Antibody variants against a bacterial glutaredoxin

The target is a glutaredoxin from a Deltaproteobacteria bacterium. Glutaredoxins are small proteins that help cells reduce disulfide bonds, typically using glutathione. The sequence used here may be one domain of a longer protein.

Target sequence: MARVTMYTTTVCPFCMQAKRLLRERGISYEEINVETDASLRDEMISRAAGRRTVPQIFIDDAHVGGYVELRALADRGGLAHLP

The binder is an antibody Fv, a heavy-chain variable domain paired with a light-chain one. Residues are numbered sequentially along each chain.

Starting binder, heavy chain then light chain: VH: QVQLQQSDAELVKPGASVKISCKASGYTFTVHFIHWVKQKPEQGLEWIGYIFPRNGNTKYNEKFKGKATLTADKSSSTAYMQLNSLTSEDSAVYFCKMGPFAYWGQGTTLTVSS VL: DIVMTQSQKFMSTSLGNRVSVTCKASQNVFNFLAWFQQKPGQSPKTLIYSATNRHSGVPDRFTGSGSGTDFTLTINNVQSEDLAEYFCQQYFTKPKTFGGGTKLEIK

Folding the sequences together gives this model.
């Protein structure tokens, strides 16, 4: 069961970079595509404190942010505890 | 307006079980984790675990595995915590809260008395 | 488990002053740090999340600072209603852990 959740849309360059970052580190993740489901988009916005952009990335329910924030966290070793 | 309404205080005997409820309103119940926290006056706050109502996934503090069971009922927007095999050490105020830090319920006082 | 230490158990101040409540994590928690206020007989209220962000409805005289292992909650222009206990909490890793609290007295 993945501890990382990523909200995405189908054509999303930053989503692709975030997925690559996680795959390169062997970290599993759940992808939730919000493009065609208004309830999933509302879920993302609510969990992300009103942010409407993709990707939005969570470890369990802790909000990391988007790709830039994920990259910064990864560079500082903040993903080392994830399987 | 987000509100978490917890069930009333409980007075129970050792060895019993209780089920504390946490009814959510003012937001979509399924989109946020519900966390449970124990507070004793002299011992501070302890995280018990969480449940994600959308899929029922739970995680527990190891200290509470076997003691606490977390469930959620999407149709009533209510989360539950069952505490088993109660002892005086379980006497505390128990809170539910939305997400890692957001809104707290009013608390439910549990008294386990012989 | 990550231990959260609030070295000051009690603090006393006067109206209008500035006070700082400190919190130290035993391991790097990055910015996954929250501050709570608990008034006597009440449930906790969230003040700060992500180390520095004010939660909705929190007056701007409350500010959070720090990252990694050292965090500070600063209360500017202390008001009588700020009489409370203040807790930090890390939510970086399980189990989520809380500081022991700091009781603020207004004299």
């Amino acid at each position: 069961m993945a501890r990382v959740t990523m909200y995405t849309t189908t054509v999303c360059p930053f989503c692709m970079q975030a997925k690559r970052l996680l795959r390169e580190r062997g970290i599993s993740y759940e992808e939730i595509n919000v493009e065609t489901d208004a309830s999933l988009r509302d879920e993302m916005i609510s969990r992300a404190a009103g942010r409407r952009t993709v990707p939005q990335i969570f470890i369990d329910d802790a909000h990391v942010g988007g790709y830039v924030e994920l990259r910064a966290l990864a560079d500082r070793g903040g993903l080392a505890h994830l399987p | 307006q987000v509100q978490l309404q917890q069930s009333d205080a409980e007075l129970v005997k050792p060895g019993a079980s209780v089920k504390i409820s946490c009814k959510a309103s003012g937001y979509t119940f399924t989109v946020h984790f519900i966390h449970w926290v124990k507070q004793k006056p002299e011992q501070g706050l302890e995280w018990i675990g969480y449940i994600f109502p959308r899929n029922g996934n739970t995680k527990y503090n190891e200290k509470f595995k076997g003691k606490a069971t977390l469930t959620a009922d999407k149709s009533s927007s209510t989360a539950y915590m069952q505490l088993n095999s109660l002892t005086s050490e379980d006497s505390a105020v128990y809170f539910c809260k939305m997400g890692p830090f957001a809104y707290w319920g009013q608390g439910t006082t549990l008294t386990v008395s012989s | 488990d990550i231990v959260m230490t609030q070295s000051q158990k009690f603090m006393s101040t006067s109206l209008g002053n500035r006070v700082s409540v400190t919190c130290k994590a035993s391991q790097n928690v990055f910015n996954f740090l929250a501050w709570f206020q608990q008034k006597p007989g009440q449930s906790p209220k969230t003040l700060i999340y992500s180390a520095t962000n004010r939660h909705s409805g929190v007056p701007d005289r409350f500010t959070g600072s720090g990252s990694g292992t050292d965090f500070t909650l600063t209360i500017n222009n202390v008001q009588s209603e700020d009489l409370a206990e203040y807790f930090c909490q890390q939510y970086f890793t399980k189990p989520k852990t809380f500081g022991g609290g700091t009781k603020l007295e207004i004299k």

The site brings together several parts of the target's fold. One helix offers D42, E43, S46 and R47, a loop offers D60 and D61, and a greasier area is formed by A62 and L73, with R76, G78 and H81 nearby. In the starting model the heavy chain covers the helix and the acidic loop, while light-chain aromatics cover the greasier area. The structures and binding outcomes described here are all computed predictions, not measurements.

The first variant makes two light-chain replacements, F to Q at position 32 and Y to I at position 91. It seems that this variant binds the target much less strongly than the starting design, so the start is kept. F32 packed against the target's A62 and L73, and Y91 against A62. Both new side chains only graze A62. A likely reason is the loss of aromatic surface over a greasy patch, though the pair doesn't show which replacement costs more.

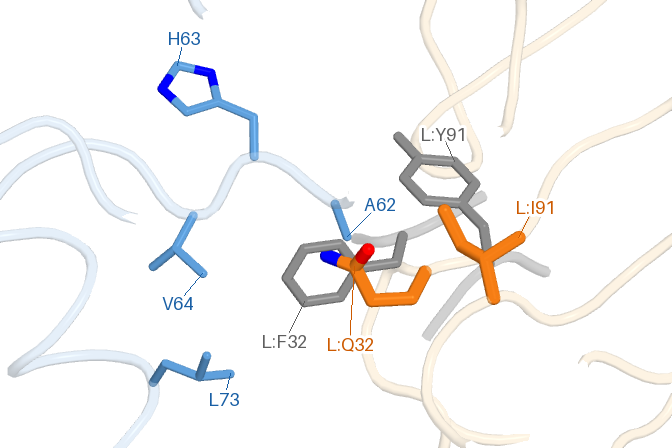
Light-chain F32Q and Y91I near the target's A62, H63, V64 and L73, with the old side chains in gray, the new ones in orange and the target's residues in blue. Each close-up shows one of several predicted models, with close polar atoms joined by dashes; the text follows the consensus of the predictions, so the two can differ.

Next come two heavy-chain replacements, F to A at position 33 and G to F at position 99. There is reason to expect that together they make binding much weaker, and the starting design stays in place. F33 packed on the target's D60 and D61, but A33 reaches only D61. F99 gains contact with D61 and A62, while neighboring P100 loses its hold on D61. Perhaps the bulk added at 99 doesn't make up for the bulk removed at 33, but the two effects can't be separated.

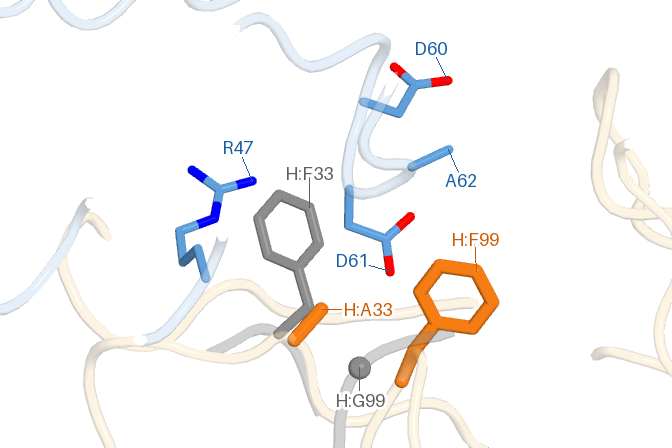
Heavy-chain F33A and G99F near the target's R47, D60, D61 and A62.

The third variant changes one heavy-chain residue, F to W at position 101. This replacement is predicted to render the binder more potent, and it is carried forward as the best design so far. Position 101 lies in the third heavy-chain loop, yet neither F nor W makes a steady contact with the target. The contacts therefore don't explain the gain.

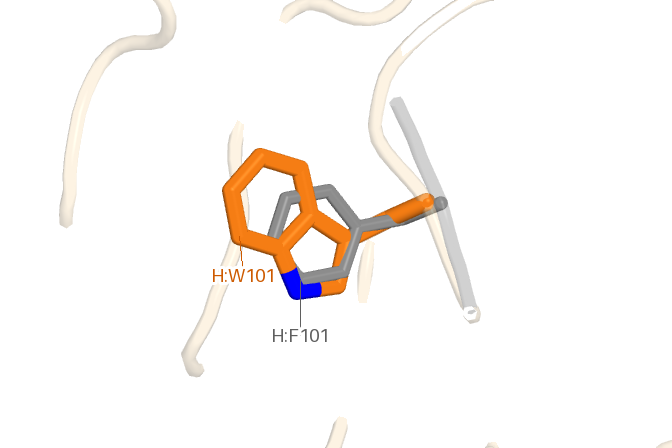
Heavy-chain F101W, with no target residue close enough to be drawn.

Two light-chain replacements follow, F to S at position 30 and F to N at position 92. As far as predicted binding goes, the pair is highly detrimental, and the design with W101 remains the best so far. F30 packed on the target's L73, R76 and G78, and F92 on G78 and H81. The model can't place the new variant reliably, so its contacts can't be read. Swapping two large aromatics for small polar residues may remove too much of the light chain's grip, but the shares are unknown.

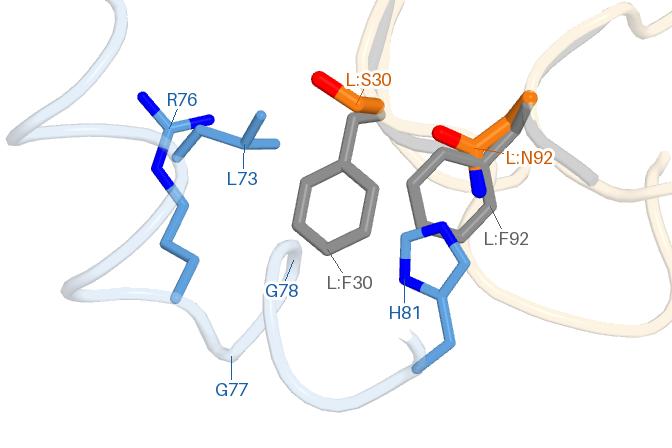
Light-chain F30S and F92N, laid onto the earlier design's pose, near the target's L73, R76, G77, G78 and H81.

The next variant tests light-chain position 30 alone, F to N. Predicted affinity for the target: much reduced, so F30 stays. N30 still touches the target's L73 but loses R76 and G78. Asparagine is smaller and more polar than phenylalanine, which probably suits this surface poorly. With no second edit here, the loss belongs to position 30.

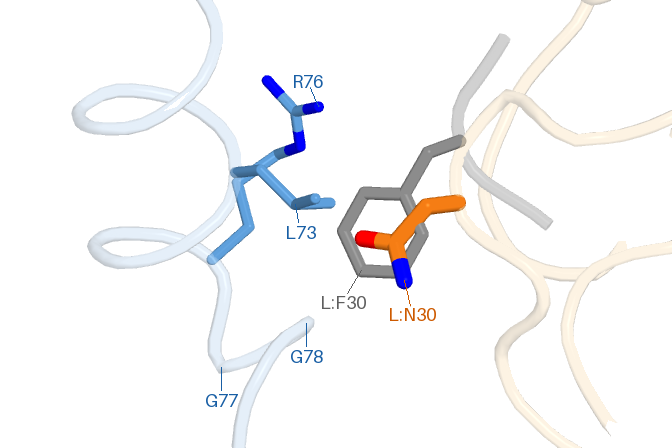
Light-chain F30N near the target's L73, R76, G77 and G78.

Now a replacement in each chain: V to H at heavy-chain position 31 and T to I at light-chain position 93. It seems that this variant binds the target more strongly than the best design so far, and it takes that place. V31 packed on the target's E43 and R47; H31 covers D42, E43 and S46. I93 packs on H81, which T93 hardly met. Heavy-chain R54 also picks up L40. The larger side chains may simply cover more of the target, but the pair can't be split.

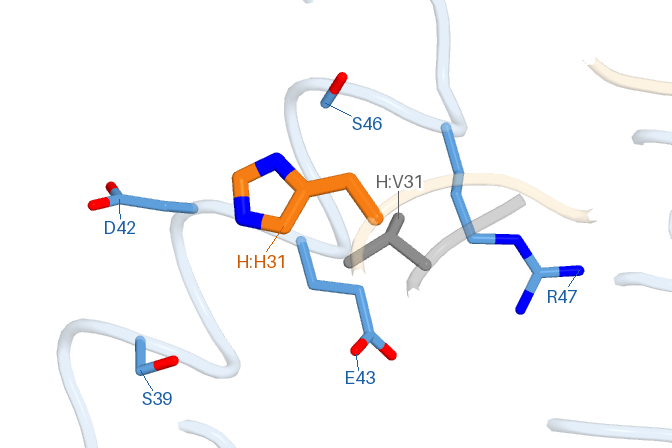
Heavy-chain V31H near the target's S39, D42, E43, S46 and R47.

The next variant combines heavy-chain P to K at position 100 with light-chain F to Y at position 30. There is reason to expect much weaker binding, and neither replacement is kept. Y30 retains the packing on the target's L73, R76 and G78 and adds hydrogen bonds to the backbone of R76 and G78. K100, however, gives up P100's packing on D61 and sits loosely near R47 and A49. Suspicion falls on K100, whose positive charge is near that of R47, but the pair leaves this unproven.

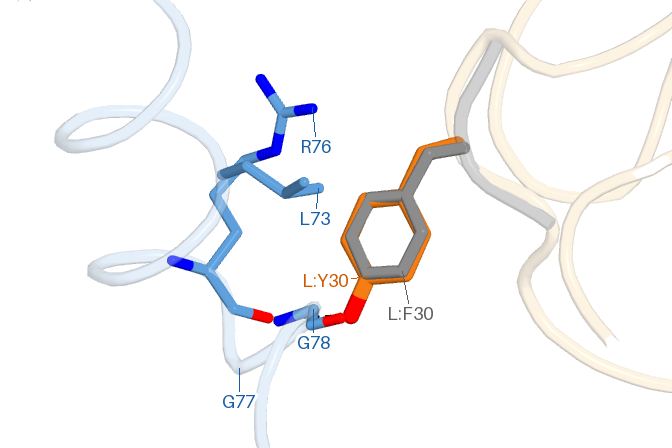
Light-chain F30Y near the target's L73, R76, G77 and G78.

Heavy-chain H to Q at position 32 is then joined by light-chain K to R at position 96. Together they are predicted to render the binder neither more nor less potent, and the best design so far is unchanged. Q32 still hydrogen-bonds to the target's S46 and packs on R47, as H32 did. R96 forms a salt bridge with D61 where K96 paired with D60. Both positions keep their polar character, which may be why little changes.

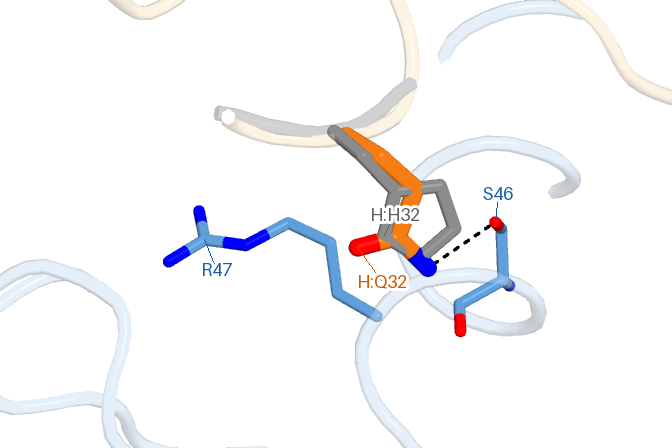
Heavy-chain H32Q near the target's S46 and R47.

Light-chain K to R at position 96 is also tried alone. As far as predicted binding goes, it is neutral, and K96 stays. R96 forms salt bridges with both D60 and D61 of the target, whereas K96 held only D60. Either residue puts a positive charge beside an acidic pair, and the additional salt bridge brings no visible gain.

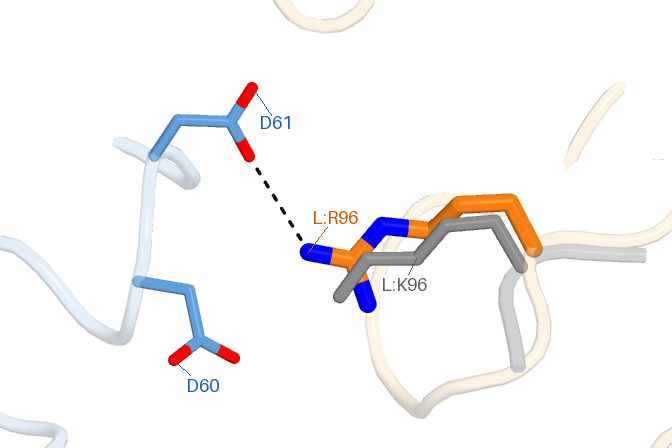
Light-chain K96R near the target's D60 and D61.

The next variant pairs heavy-chain G to T at position 99 with light-chain F to L at position 92. Predicted affinity for the target: about unchanged, so neither is adopted. T99 hydrogen-bonds to and packs on the target's D61, which G99 only grazed. L92 keeps H81 but loses G78, while its own backbone hydrogen-bonds to R3. The gains and losses may cancel out.

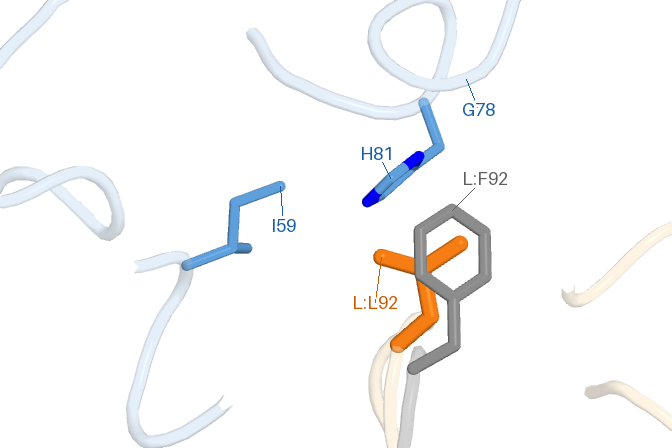
Light-chain F92L near the target's I59, G78 and H81.

Heavy-chain N to M at position 57 follows. It seems that this variant binds the target about as strongly as the best design so far, which stays as it was. N57 packed on the target's M1, and M57 has no steady contact at all. That contact, at the edge of the interface, probably contributes little.

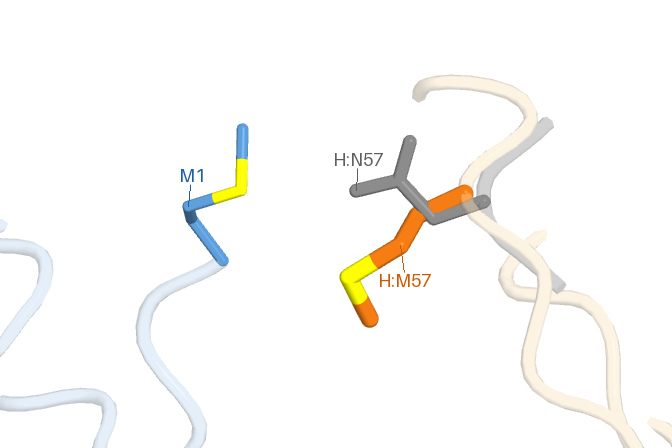
Heavy-chain N57M near the target's M1.

Heavy-chain Y to N at position 50 comes next. There is reason to expect binding that is neither stronger nor weaker, and Y50 is retained. Y50 hydrogen-bonded to and packed on the target's D60, while the shorter N50 only brushes D61. Heavy-chain F52 now packs on R47, which may offset part of the loss.

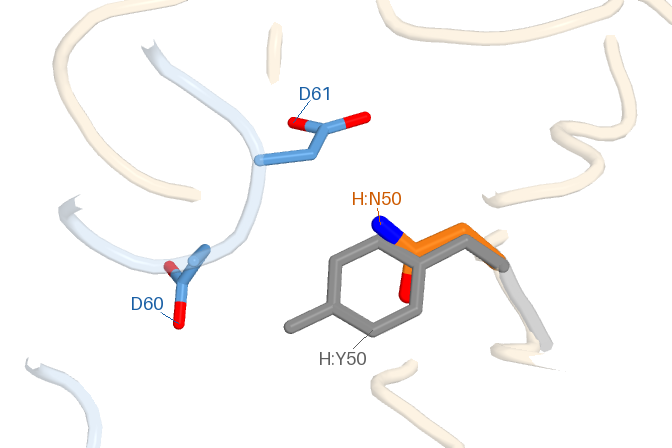
Heavy-chain Y50N near the target's D60 and D61.

At heavy-chain position 54, R is replaced by K. The change is predicted to render the binder neither more nor less potent, so R54 remains. K54 loses the packing on the target's L40 but keeps both its packing on E43 and its salt bridge there. The shared positive charge is the likely reason the swap is tolerated.

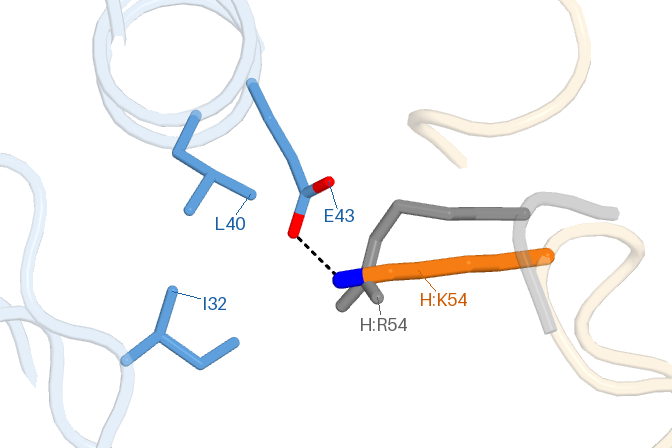
Heavy-chain R54K near the target's I32, L40 and E43.

The same heavy-chain position is then changed from R to N. As far as predicted binding goes, this is detrimental, and R54 stays again. N54 hardly meets the target's E43, and the salt bridge is gone. Heavy-chain F33 also loses its packing on R47 and D60. Since lysine was tolerated here, the missing positive charge is the simplest explanation.

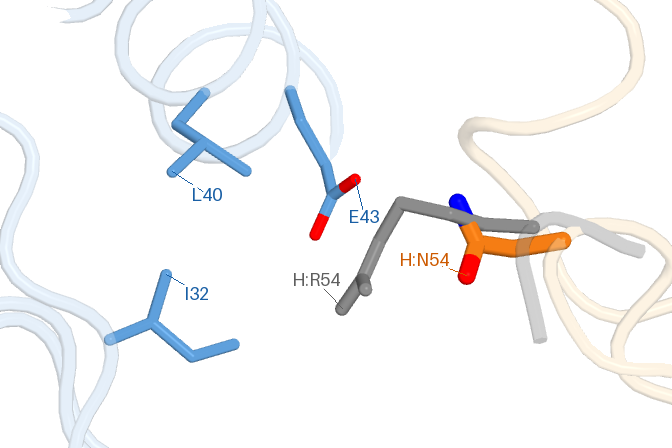
Heavy-chain R54N near the target's I32, L40 and E43.

Another two-chain variant has heavy-chain H to Y at position 32 and light-chain K to S at position 94. Predicted affinity for the target: improved, and this becomes the best design so far. Y32 packs on the target's S46 and hydrogen-bonds to its backbone, though it gives up R47. S94 hydrogen-bonds to D60, where K94 had only skirted R3. Removing a positive charge near R3 may help, but the two replacements can't be credited separately.

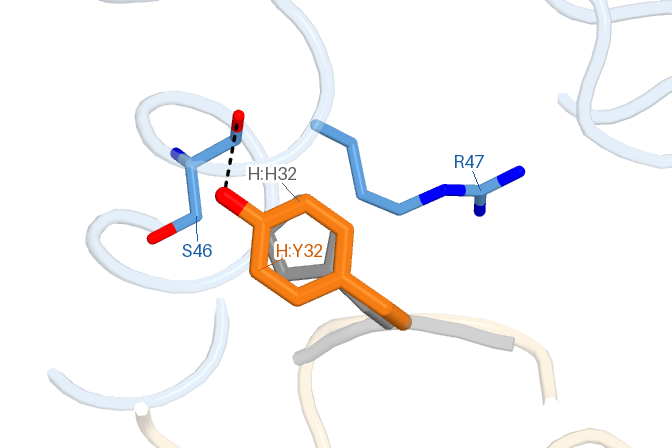
Heavy-chain H32Y near the target's S46 and R47.

Two light-chain replacements come next, F to Y at position 92 and S to G at position 94. It seems that this variant binds the target about as strongly as the best design so far, which is kept. Y92 packs on the target's I59 and hydrogen-bonds to the backbone of G78, but leaves H81. G94, lacking a side chain, loses the hydrogen bond to D60. Heavy-chain K59 gains a salt bridge with D60, so the exchange may be roughly even.

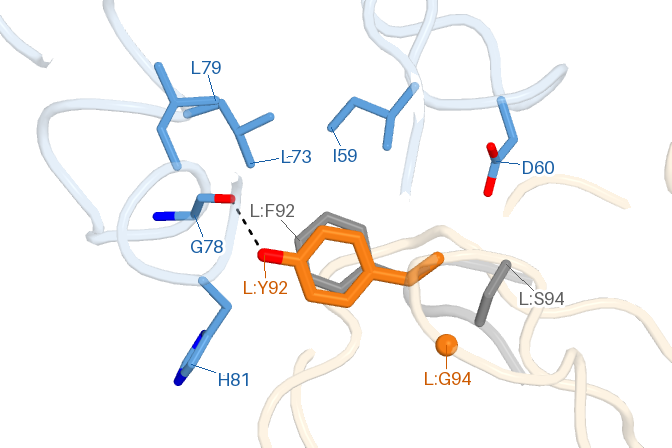
Light-chain F92Y and S94G near the target's I59, D60, L73, G78, L79 and H81.

That ends the trials. The overall best is the variant with heavy-chain Y32 and light-chain S94, which also carries heavy-chain H31 and W101 and light-chain I93. It is predicted to bind far more strongly than the starting design, and its modelled interface is confident.

Final binder, heavy chain then light chain: VH: QVQLQQSDAELVKPGASVKISCKASGYTFTHYFIHWVKQKPEQGLEWIGYIFPRNGNTKYNEKFKGKATLTADKSSSTAYMQLNSLTSEDSAVYFCKMGPWAYWGQGTTLTVSS VL: DIVMTQSQKFMSTSLGNRVSVTCKASQNVFNFLAWFQQKPGQSPKTLIYSATNRHSGVPDRFTGSGSGTDFTLTINNVQSEDLAEYFCQQYFISPKTFGGGTKLEIK

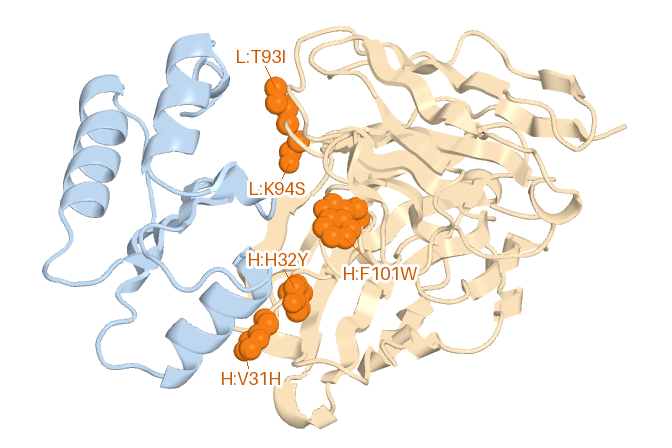
The whole final complex, with the target in pale blue, the binder in pale orange and the side chains that differ from the start as orange spheres.

What does this target want from a binder? The predictions favor a light chain that brings aromatic side chains to the greasier area. Phenylalanine at 30 has the clearest support, since asparagine alone does great harm there. Light-chain F32 and Y91 also look worth keeping, though they were only changed together. Position 92 seems to accept F, L or Y, each seen only alongside another change; asparagine there appeared only in a failing pair.

The acidic residues favor positive charge in the right places. Heavy-chain position 54 needs arginine or lysine to face E43, and light-chain position 96 does equally well with either, beside D60 and D61. Near the target's own R3 and R47, added positive charge is a reasonable thing to avoid, though only paired edits hint at this.

Around S46, the best design uses histidine at heavy-chain 31 and tyrosine at 32, both adopted with light-chain partners that may share the credit. Keeping F33 and P100 is the cautious choice, as their replacements failed only in pairs. Heavy-chain positions 50 and 57 look forgiving, despite their visible contacts. And W101 is a reminder that a predicted gain can come from a residue that doesn't steadily touch the target.